# Binding a MORN repeat protein with an antibody Fv

The target, a MORN repeat-containing protein from Cryobacterium (possibly a single domain of it): MPQLNDDHRPGGEHTERYADGGIKATGHRVNGELEGYWEWFRKDGSKMRSGYFSHSVQVGEWITYNRSSEPHKTTQLKPPPATG

The starting Fv, with its heavy (HC) and light (LC) variable domains each numbered sequentially: VH: EVQLQESGPSLVKPSQTLSLTCSVTGDDVESDEWSWIRKFPGNKLEYMGYIILEGNTGYHPSLKSRISITRDTSKNQHYLQLSSVTTEDTATYYCANNGFDYWGEGTLVTVSA VL: DIVLTQSPATLSVTPGDSVSLSCRASQSISKLLHWYQQKSHESPRLLIKYASTRASGIPSRFSGSGSGTDFTLSINSVETEDFGMYFCQQGSSEIYTFGGGTKLEIK

Computed backbone of the complex, before any changes:
Amino acid sequence: MPQLNDDHRPGGEHTERYADGGIKATGHRVNGELEGYWEWFRKDGSKMRSGYFSHSVQVGEWITYNRSSEPHKTTQLKPPPATG
Amino acid sequence: EVQLQESGPSLVKPSQTLSLTCSVTGDDVESDEWSWIRKFPGNKLEYMGYIILEGNTGYHPSLKSRISITRDTSKNQHYLQLSSVTTEDTATYYCANNGFDYWGEGTLVTVSA
Amino acid sequence: DIVLTQSPATLSVTPGDSVSLSCRASQSISKLLHWYQQKSHESPRLLIKYASTRASGIPSRFSGSGSGTDFTLSINSVETEDFGMYFCQQGSSEIYTFGGGTKLEIK
Repeated sequence: MPQLNDDHRPGGEHTERYADGGIKATGHRVNGELEGYWEWFRKDGSKMRSGYFSHSVQVGEWITYNRSSEPHKTTQLKPPPATG
Repeated sequence: EVQLQESGPSLVKPSQTLSLTCSVTGDDVESDEWSWIRKFPGNKLEYMGYIILEGNTGYHPSLKSRISITRDTSKNQHYLQLSSVTTEDTATYYCANNGFDYWGEGTLVTVSA
Repeated sequence: DIVLTQSPATLSVTPGDSVSLSCRASQSISKLLHWYQQKSHESPRLLIKYASTRASGIPSRFSGSGSGTDFTLSINSVETEDFGMYFCQQGSSEIYTFGGGTKLEIK
């Protein structure tokens, strides 16, 4: 069974906050890099942008939201070519 | 409530740089993402470009060599600069947030000798 | 790159008429199409989002339909405050594009 303490777990949930304490961004990091699904919020709490990372590179579906937290723009980003 | 107001010169001579300011009230400029749009005589709308959270920008390909969008968090403003203007740049210029929830009132800029 | 073609360019109607406005995309944009109204001397106002969902406060006489490349805005029983410009806008590319507009005017 792998160890579950912070020294040995890859990544964890990260929350960035505005100065007033509201959530600005949330998602996961693996070995310091952005990984998986991330969300960004405006100060009013509405969703602003969401998307996926692989090793801090934007990949997959990226969505810009209006202030009702509804999709306004959706784009698909391909991962960069692998470096060989 | 978020309010946006464009300001700048109403008349610009050809070959000069058009500089416009969008003042944001009711929110911090760094807590949303912002766009510039213009409406030509004849009612055609053109999305000019955007600035996002960390200052990265994206521009309409036809404008890329002459457009700049920037922001100043201390003044709570974002800006449009469009260089080497011609009479074809005569338009009403709007700022908006990227979700297009809020638009400024628009400012007419005439490019004329 | 994504061109939106609106037709007709002008609709002349009497209040009470029902109308349909067309927007056609040069490639599939799924349902990532929004409709705006703009009256003289005003900023654009969102009417329909995501092809068919009315924005908050928009009367039920406005409706949208379509997916892929063909989209329609319908106005049942046009009212005098409805005259003005109507634009479609796509959200499927990094740089938004707008259609050329349809002018709804009194006959």

All structures and binding outcomes here were predicted by computer rather than measured.

## Round 1

The bottom line on HC p.Phe100Asp with LC p.Ser92Asn was improved predicted binding. In CDR-H3, Phe100 had rested against target His72. Asp100 instead met target Asn66 and Arg67, forming a salt bridge to the arginine and a hydrogen bond to its backbone. An acid plausibly suited this loop, though the edits were not separated. LC 92 remained peripheral, while HC Glu33 switched from target Arg49 to Lys73. Both edits were kept.

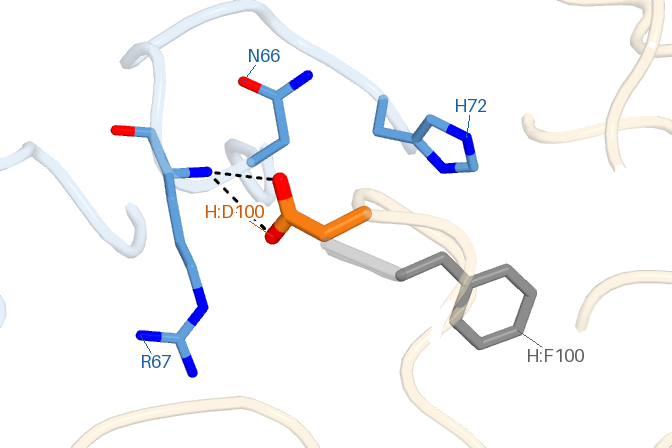
HC p.Phe100Asp near target Asn66, Arg67 and His72, with the old side chain gray, the new one orange and target residues blue. Here and below, any dashes link polar atoms that lie close in one sampled model; a bond that most other predictions lack is treated as absent in the text.

## Round 2

Relative to the running best, HC p.Glu54Leu with LC p.Ser93His made a far poorer predicted binder. Glu54, in CDR-H2, had paired with target Lys24 despite the like charge of nearby Glu16. Leu54 lay against target Pro2, Trp40 and Phe53 in a shifted pose. In CDR-L3, His93 lost the serine's backbone hydrogen bond to target Thr74. New hydrophobic contact apparently did not replace these polar anchors.

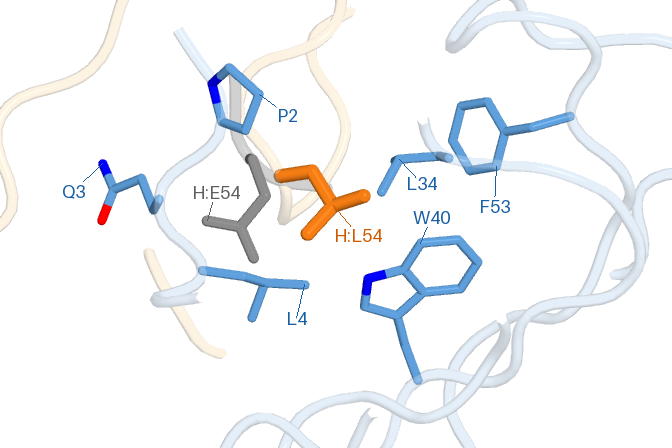
HC p.Glu54Leu near target Pro2, Trp40 and Phe53, with the old binder laid onto the new pose.

## Round 3

The variant carrying HC p.Leu53Phe and LC p.Tyr96His was predicted to bind less tightly than the running best. Phe53 kept the leucine's contact with target Trp40 and added Met48, but its neighbours HC Ile52 and Glu54 lost target Met48 and Lys24, respectively. His96 stayed against target His72 and Lys73 without the tyrosine's hydrogen bond to His72. Crowding in CDR-H2 or the shorter reach in CDR-L3 could have been responsible.

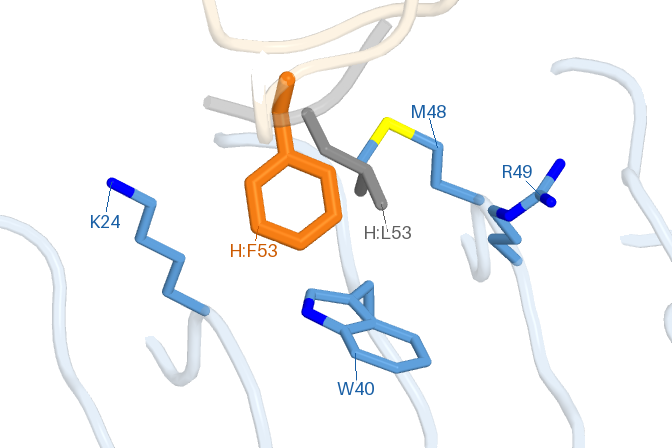
HC p.Leu53Phe among target Lys24, Trp40, Met48 and Arg49.

## Round 4

LC p.Asn92Glu with LC p.Tyr96Arg probably gave a much worse binder, according to the prediction. Arg96 preserved the hydrogen bond to target His72, but gave up the tyrosine's packing and brought a positive charge close to target Lys73, a likely source of repulsion. Position 92 still only grazed the target, while LC Ser93 lost its backbone bond to target Thr74.

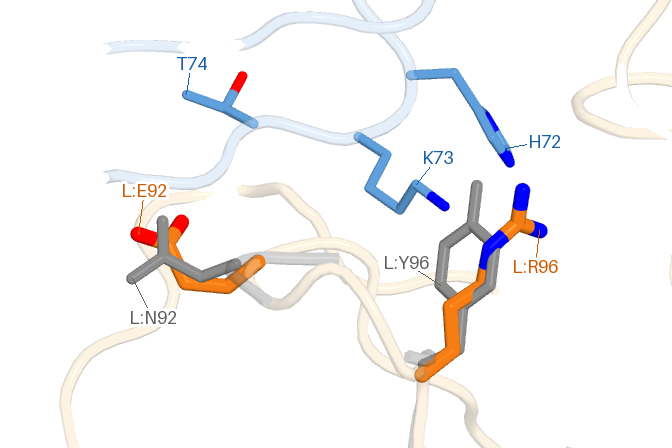
LC p.Tyr96Arg and p.Asn92Glu beside target His72, Lys73 and Thr74.

## Round 5

With HC p.Ser31Asp and HC p.Ile52Val, computed affinity fell far below that of the running best. In CDR-H1, Asp31 settled against target Tyr18 and Lys43, which the serine had only brushed. The shorter Val52 retained target Arg49 but lost Met48. HC Glu33 and Glu54 also lost their salt bridges to target Lys73 and Lys24. Trimming the hydrophobic side chain may have unsettled this region.

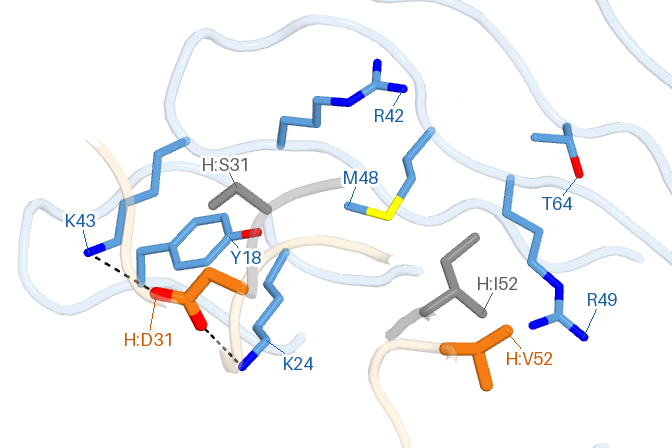
HC p.Ser31Asp and p.Ile52Val near target Tyr18, Lys43, Met48 and Arg49.

## Round 6

For HC p.Ser31Gln with HC p.Asp100Ile, predicted affinity was about level with the running best. Gln31 reached further than serine, hydrogen bonding to target Tyr18 and the Arg42–Lys43 loop. Ile100 surrendered the aspartate's bonds to target Arg67 and merely skimmed His72. Gains and losses may have cancelled, and Asp100 was evidently replaceable in this setting. Neither edit was kept.

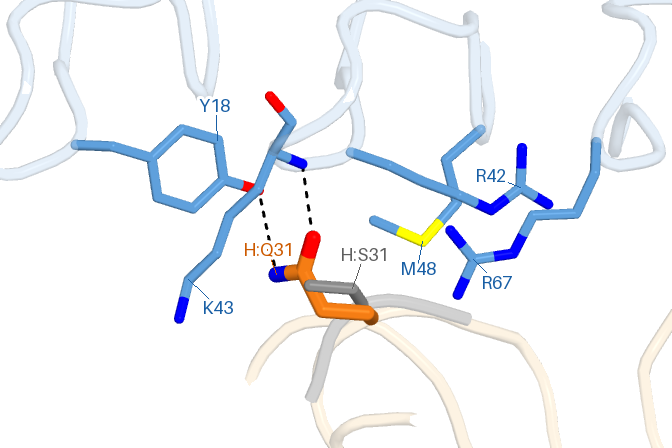
HC p.Ser31Gln near target Tyr18, Arg42 and Lys43.

## Round 7

HC p.Asp27Thr with HC p.Glu33His came down to far poorer predicted binding. These CDR-H1 acids had formed salt bridges with target Arg67 and Lys73, respectively. The variant could not be placed reliably, so its contacts were unknown. Losing negative charge opposite basic residues was a plausible cause.

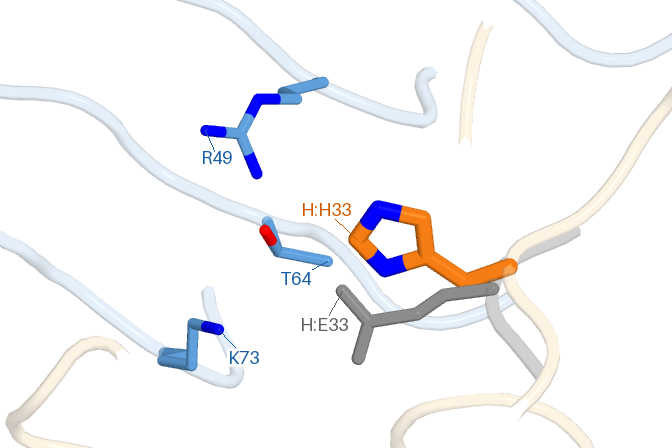
HC p.Glu33His with target Arg49, Thr64 and Lys73.

## Round 8

Against the running best, LC p.Gly91Leu with LC p.Asn92Ser made a much weaker predicted binder. Gly91 had hydrogen bonded backbone to backbone with Thr74 on a target strand, whereas Asn92 had scarcely engaged it. No trustworthy pose emerged. Backbone pairing requires a close approach, which a leucine side chain may have obstructed.

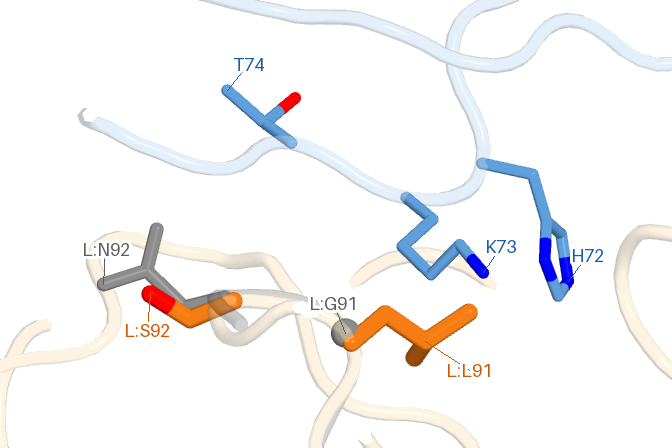
LC p.Gly91Leu and p.Asn92Ser near target His72, Lys73 and Thr74, with the variant laid onto the earlier pose.

## Round 9

The variant with HC p.Ser31Asp and HC p.Asn98Glu was expected to bind more tightly than the running best. Unlike the loosely engaged serine, Asp31 hydrogen bonded to the target's Arg42–Lys43 loop and formed a salt bridge with Arg67, as HC Asp100 lost its own. Glu98 made no lasting contact, where asparagine had brushed target His72, but HC Gly99 gained a backbone bond to target Asn66.

Asp31 had also appeared in round 5, so its partner edit mattered: Val52 may have hurt, Glu98 may have helped indirectly, or both. Asp31 and Glu98 were carried forward.

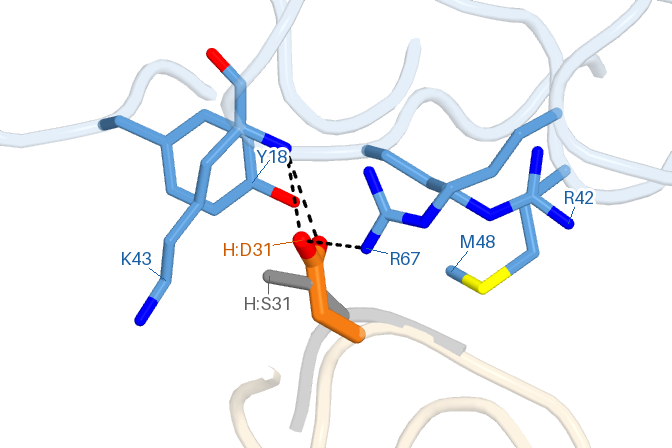
HC p.Ser31Asp among target Tyr18, Arg42, Lys43 and Arg67.

## Round 10

The prediction marked HC p.Asp32Glu with LC p.Gly91Val as probably a far worse binder. Glu32 kept the salt bridges to target Arg42 and Arg67 but no longer nestled against Arg42. Val91 lost the backbone bond to target Thr74. The binder moved, and HC Asp28 and Glu30 let go of target Lys43. As in round 8, bulk at LC 91 was a reasonable suspect.

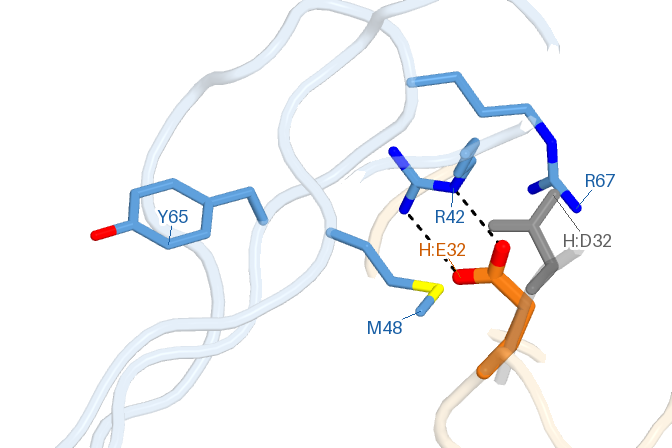
HC p.Asp32Glu near target Arg42 and Arg67.

## Round 11

HC p.Ile52Gly together with HC p.Gly99Ala lowered modelled affinity relative to the running best. Gly52 had no side chain to cover target Met48. Ala99 touched target His72 but lost the glycine's backbone bond to Asn66. Both a hydrophobic contact and a closely fitted backbone were disturbed, and either could have accounted for the decline.

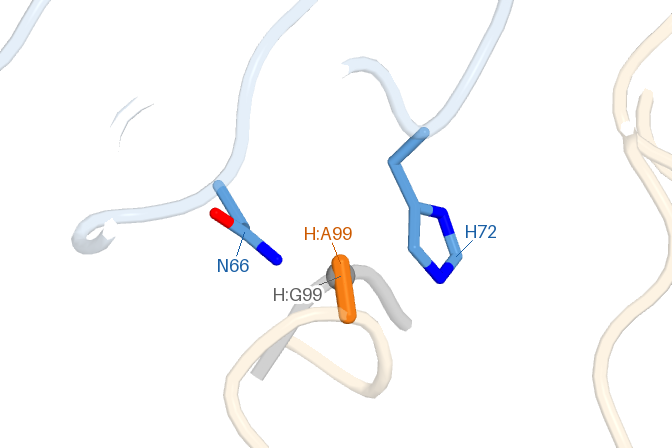
HC p.Gly99Ala near target Asn66 and His72.

## Round 12

For LC p.Lys49Asn with LC p.Glu94Tyr, predicted affinity was sharply down. Lys49, a framework residue, had paired with target Glu70; Asn49 instead hydrogen bonded to target His72 and the Pro71 backbone. Tyr94 lost the backbone bonds that Glu94 had made to target Lys73 and Thr75, and the binder sat differently. The new bonds seemingly could not offset the lost charge pair and strand contacts.

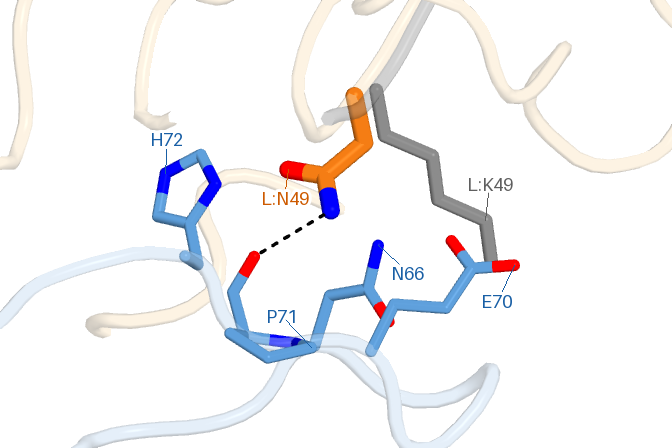
LC p.Lys49Asn near target Glu70, Pro71 and His72, with the old binder laid onto the new pose.

## Round 13

The net result of HC p.Glu30Asp with LC p.Tyr50Arg was better predicted binding. Asp30 kept the salt bridge to target Lys43, with less packing. In CDR-L2, Tyr50 had leaned on target Glu70 and Pro71; Arg50 gave up the proline but formed a salt bridge with Glu70, alongside LC Lys49. LC Leu32 and His34 came to rest against target His72. The added charge pairing was a likely contributor. Both edits were kept.

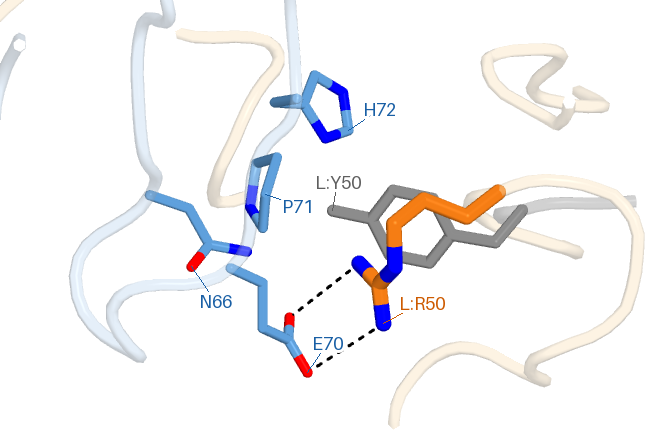
LC p.Tyr50Arg near target Glu70, Pro71 and His72.

## Round 14

Compared with the running best, HC p.Asp30Ser with LC p.Arg50Tyr made a poorer predicted binder. Ser30 lost the salt bridge to target Lys43. The restored Tyr50 hydrogen bonded to target Glu70 and the Pro71 backbone, but offered no positive charge. The result was consistent with charge pairing mattering at one or both sites.

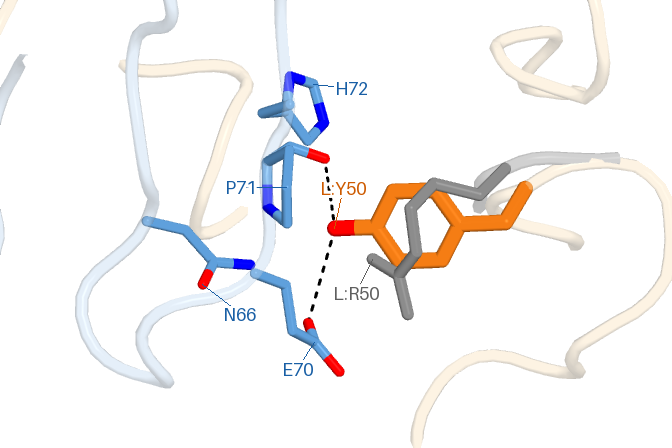
LC p.Arg50Tyr near target Glu70, Pro71 and His72.

## Round 15

The variant with HC p.Tyr50Leu and HC p.Gly99Tyr was computed to bind far less tightly than the running best. HC 50, in CDR-H2, hardly reached the target in either form. Tyr99, like alanine before it, exchanged the backbone bond to target Asn66 for contact with His72. HC Asp30 and Asp31 also lost their salt bridges to target Lys43 and Arg67. A side chain at HC 99 may have displaced the neighbouring loops.

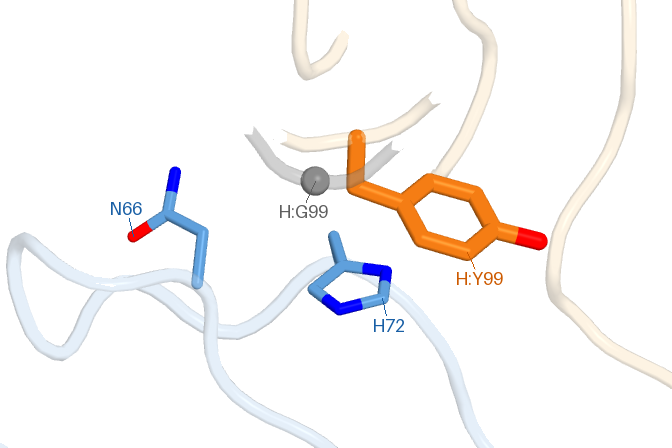
HC p.Gly99Tyr near target Asn66 and His72.

## Round 16

HC p.Asp28Gln with HC p.Glu33Leu was modelled as probably a much worse binder. Gln28 reduced a salt bridge with target Lys43 to a hydrogen bond. Leu33 lost the glutamate's pairing with target Lys73 and its close fit against Thr64. Backbone bonds from HC Gly99 and LC Glu94 disappeared too. As in round 7, removing CDR-H1 acids appeared costly.

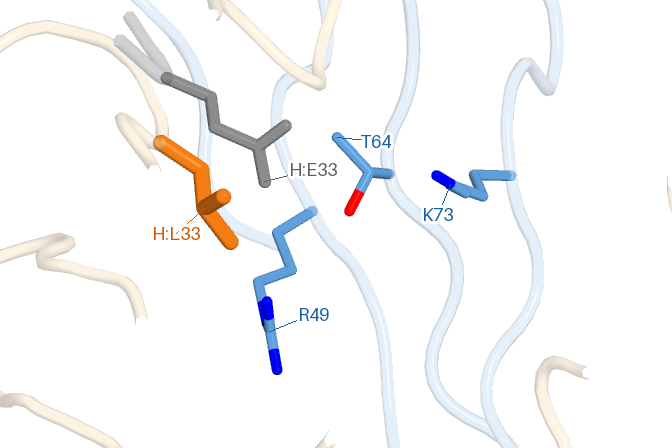
HC p.Glu33Leu near target Arg49, Thr64 and Lys73.

## Round 17

With HC p.Asp30Trp and HC p.Leu53Tyr, expected affinity dropped far below that of the running best. Trp30 lost the salt bridge to target Lys43. Leu53 had fitted against target Trp40, Met48 and Arg49, whereas Tyr53 hydrogen bonded to Glu16. The pose changed, breaking the salt bridges of HC Asp27 and Asp28. The large rings may have been hard to accommodate.

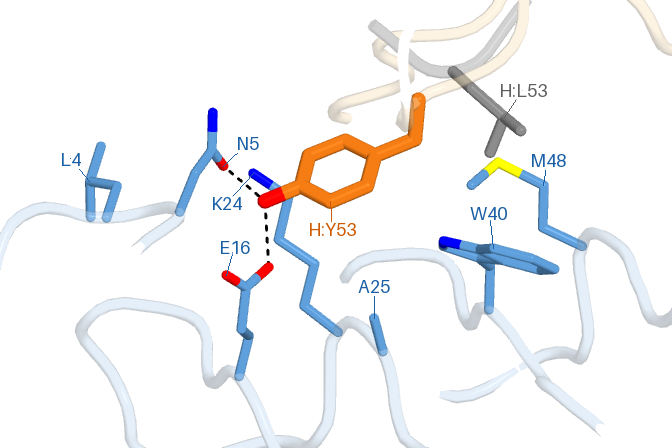
HC p.Leu53Tyr near target Glu16, Lys24, Trp40 and Met48.

## Round 18

For LC p.Leu32Ser with LC p.Asn92Ser, predicted affinity was essentially flat. In CDR-L1, Ser32 lost the leucine's contact with target His72, while position 92 stayed marginal. New bonds from LC Arg50 and Glu94 may have compensated for this and for a lost LC Ser93 backbone bond. Tolerance of Ser92 here pointed to Leu91 as the likelier problem in round 8. The running best was unchanged.

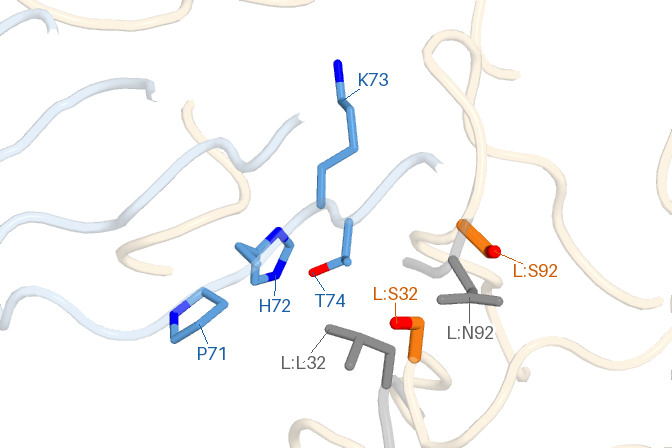
LC p.Leu32Ser and p.Asn92Ser near target Pro71, His72, Lys73 and Thr74.

## The overall best design

The best design came from round 13: VH: EVQLQESGPSLVKPSQTLSLTCSVTGDDVDDDEWSWIRKFPGNKLEYMGYIILEGNTGYHPSLKSRISITRDTSKNQHYLQLSSVTTEDTATYYCANEGDDYWGEGTLVTVSA VL: DIVLTQSPATLSVTPGDSVSLSCRASQSISKLLHWYQQKSHESPRLLIKRASTRASGIPSRFSGSGSGTDFTLSINSVETEDFGMYFCQQGNSEIYTFGGGTKLEIK

It carried HC p.Glu30Asp, p.Ser31Asp, p.Asn98Glu and p.Phe100Asp, with LC p.Tyr50Arg and p.Ser92Asn. It was predicted to bind far better than the starting Fv, with a confidently modelled interface.

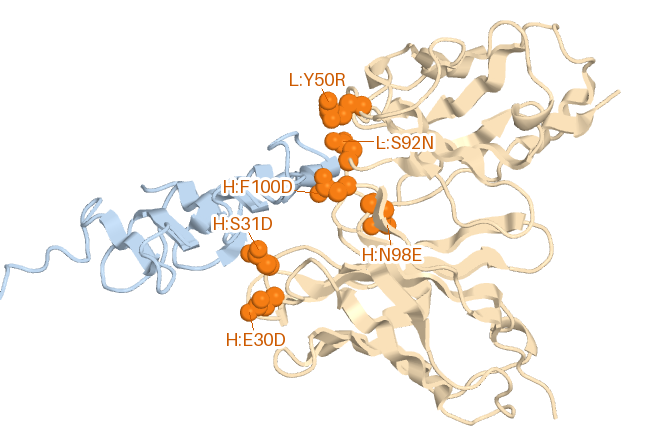
The final complex, with the target pale blue, the binder pale orange and side chains that differ from the start as orange spheres.

## What the target wanted

Because edits came in pairs, individual preferences remained inferences. Above all, the predictions favored matched charges. Acids at HC 27, 28, 30, 31 and 32 faced the target's basic loop residues Arg42, Lys43 and Arg67, while HC Glu33 and Glu54 met target Lys73 and Lys24. HC Asp100 also engaged Arg67 but seemed less essential. Target Glu70 called for the opposite charge, supplied by LC Lys49 and Arg50.

The predictions also favored close fit: medium aliphatic side chains at HC 52 and 53 against target Trp40 and Met48, tyrosine at LC 96 against His72 and Lys73, and glycine at HC 99 and LC 91 for backbone bonds to Asn66 and Thr74. LC Ser93 and Glu94 extended the backbone pairing along the target strand, whereas LC 32 and 92 tolerated serine.

The changes to avoid, by these predictions, were stripping acids from CDR-H1, placing a positive charge beside target Lys73, shrinking HC 52, putting an aromatic ring at HC 53, and adding side chains at either glycine.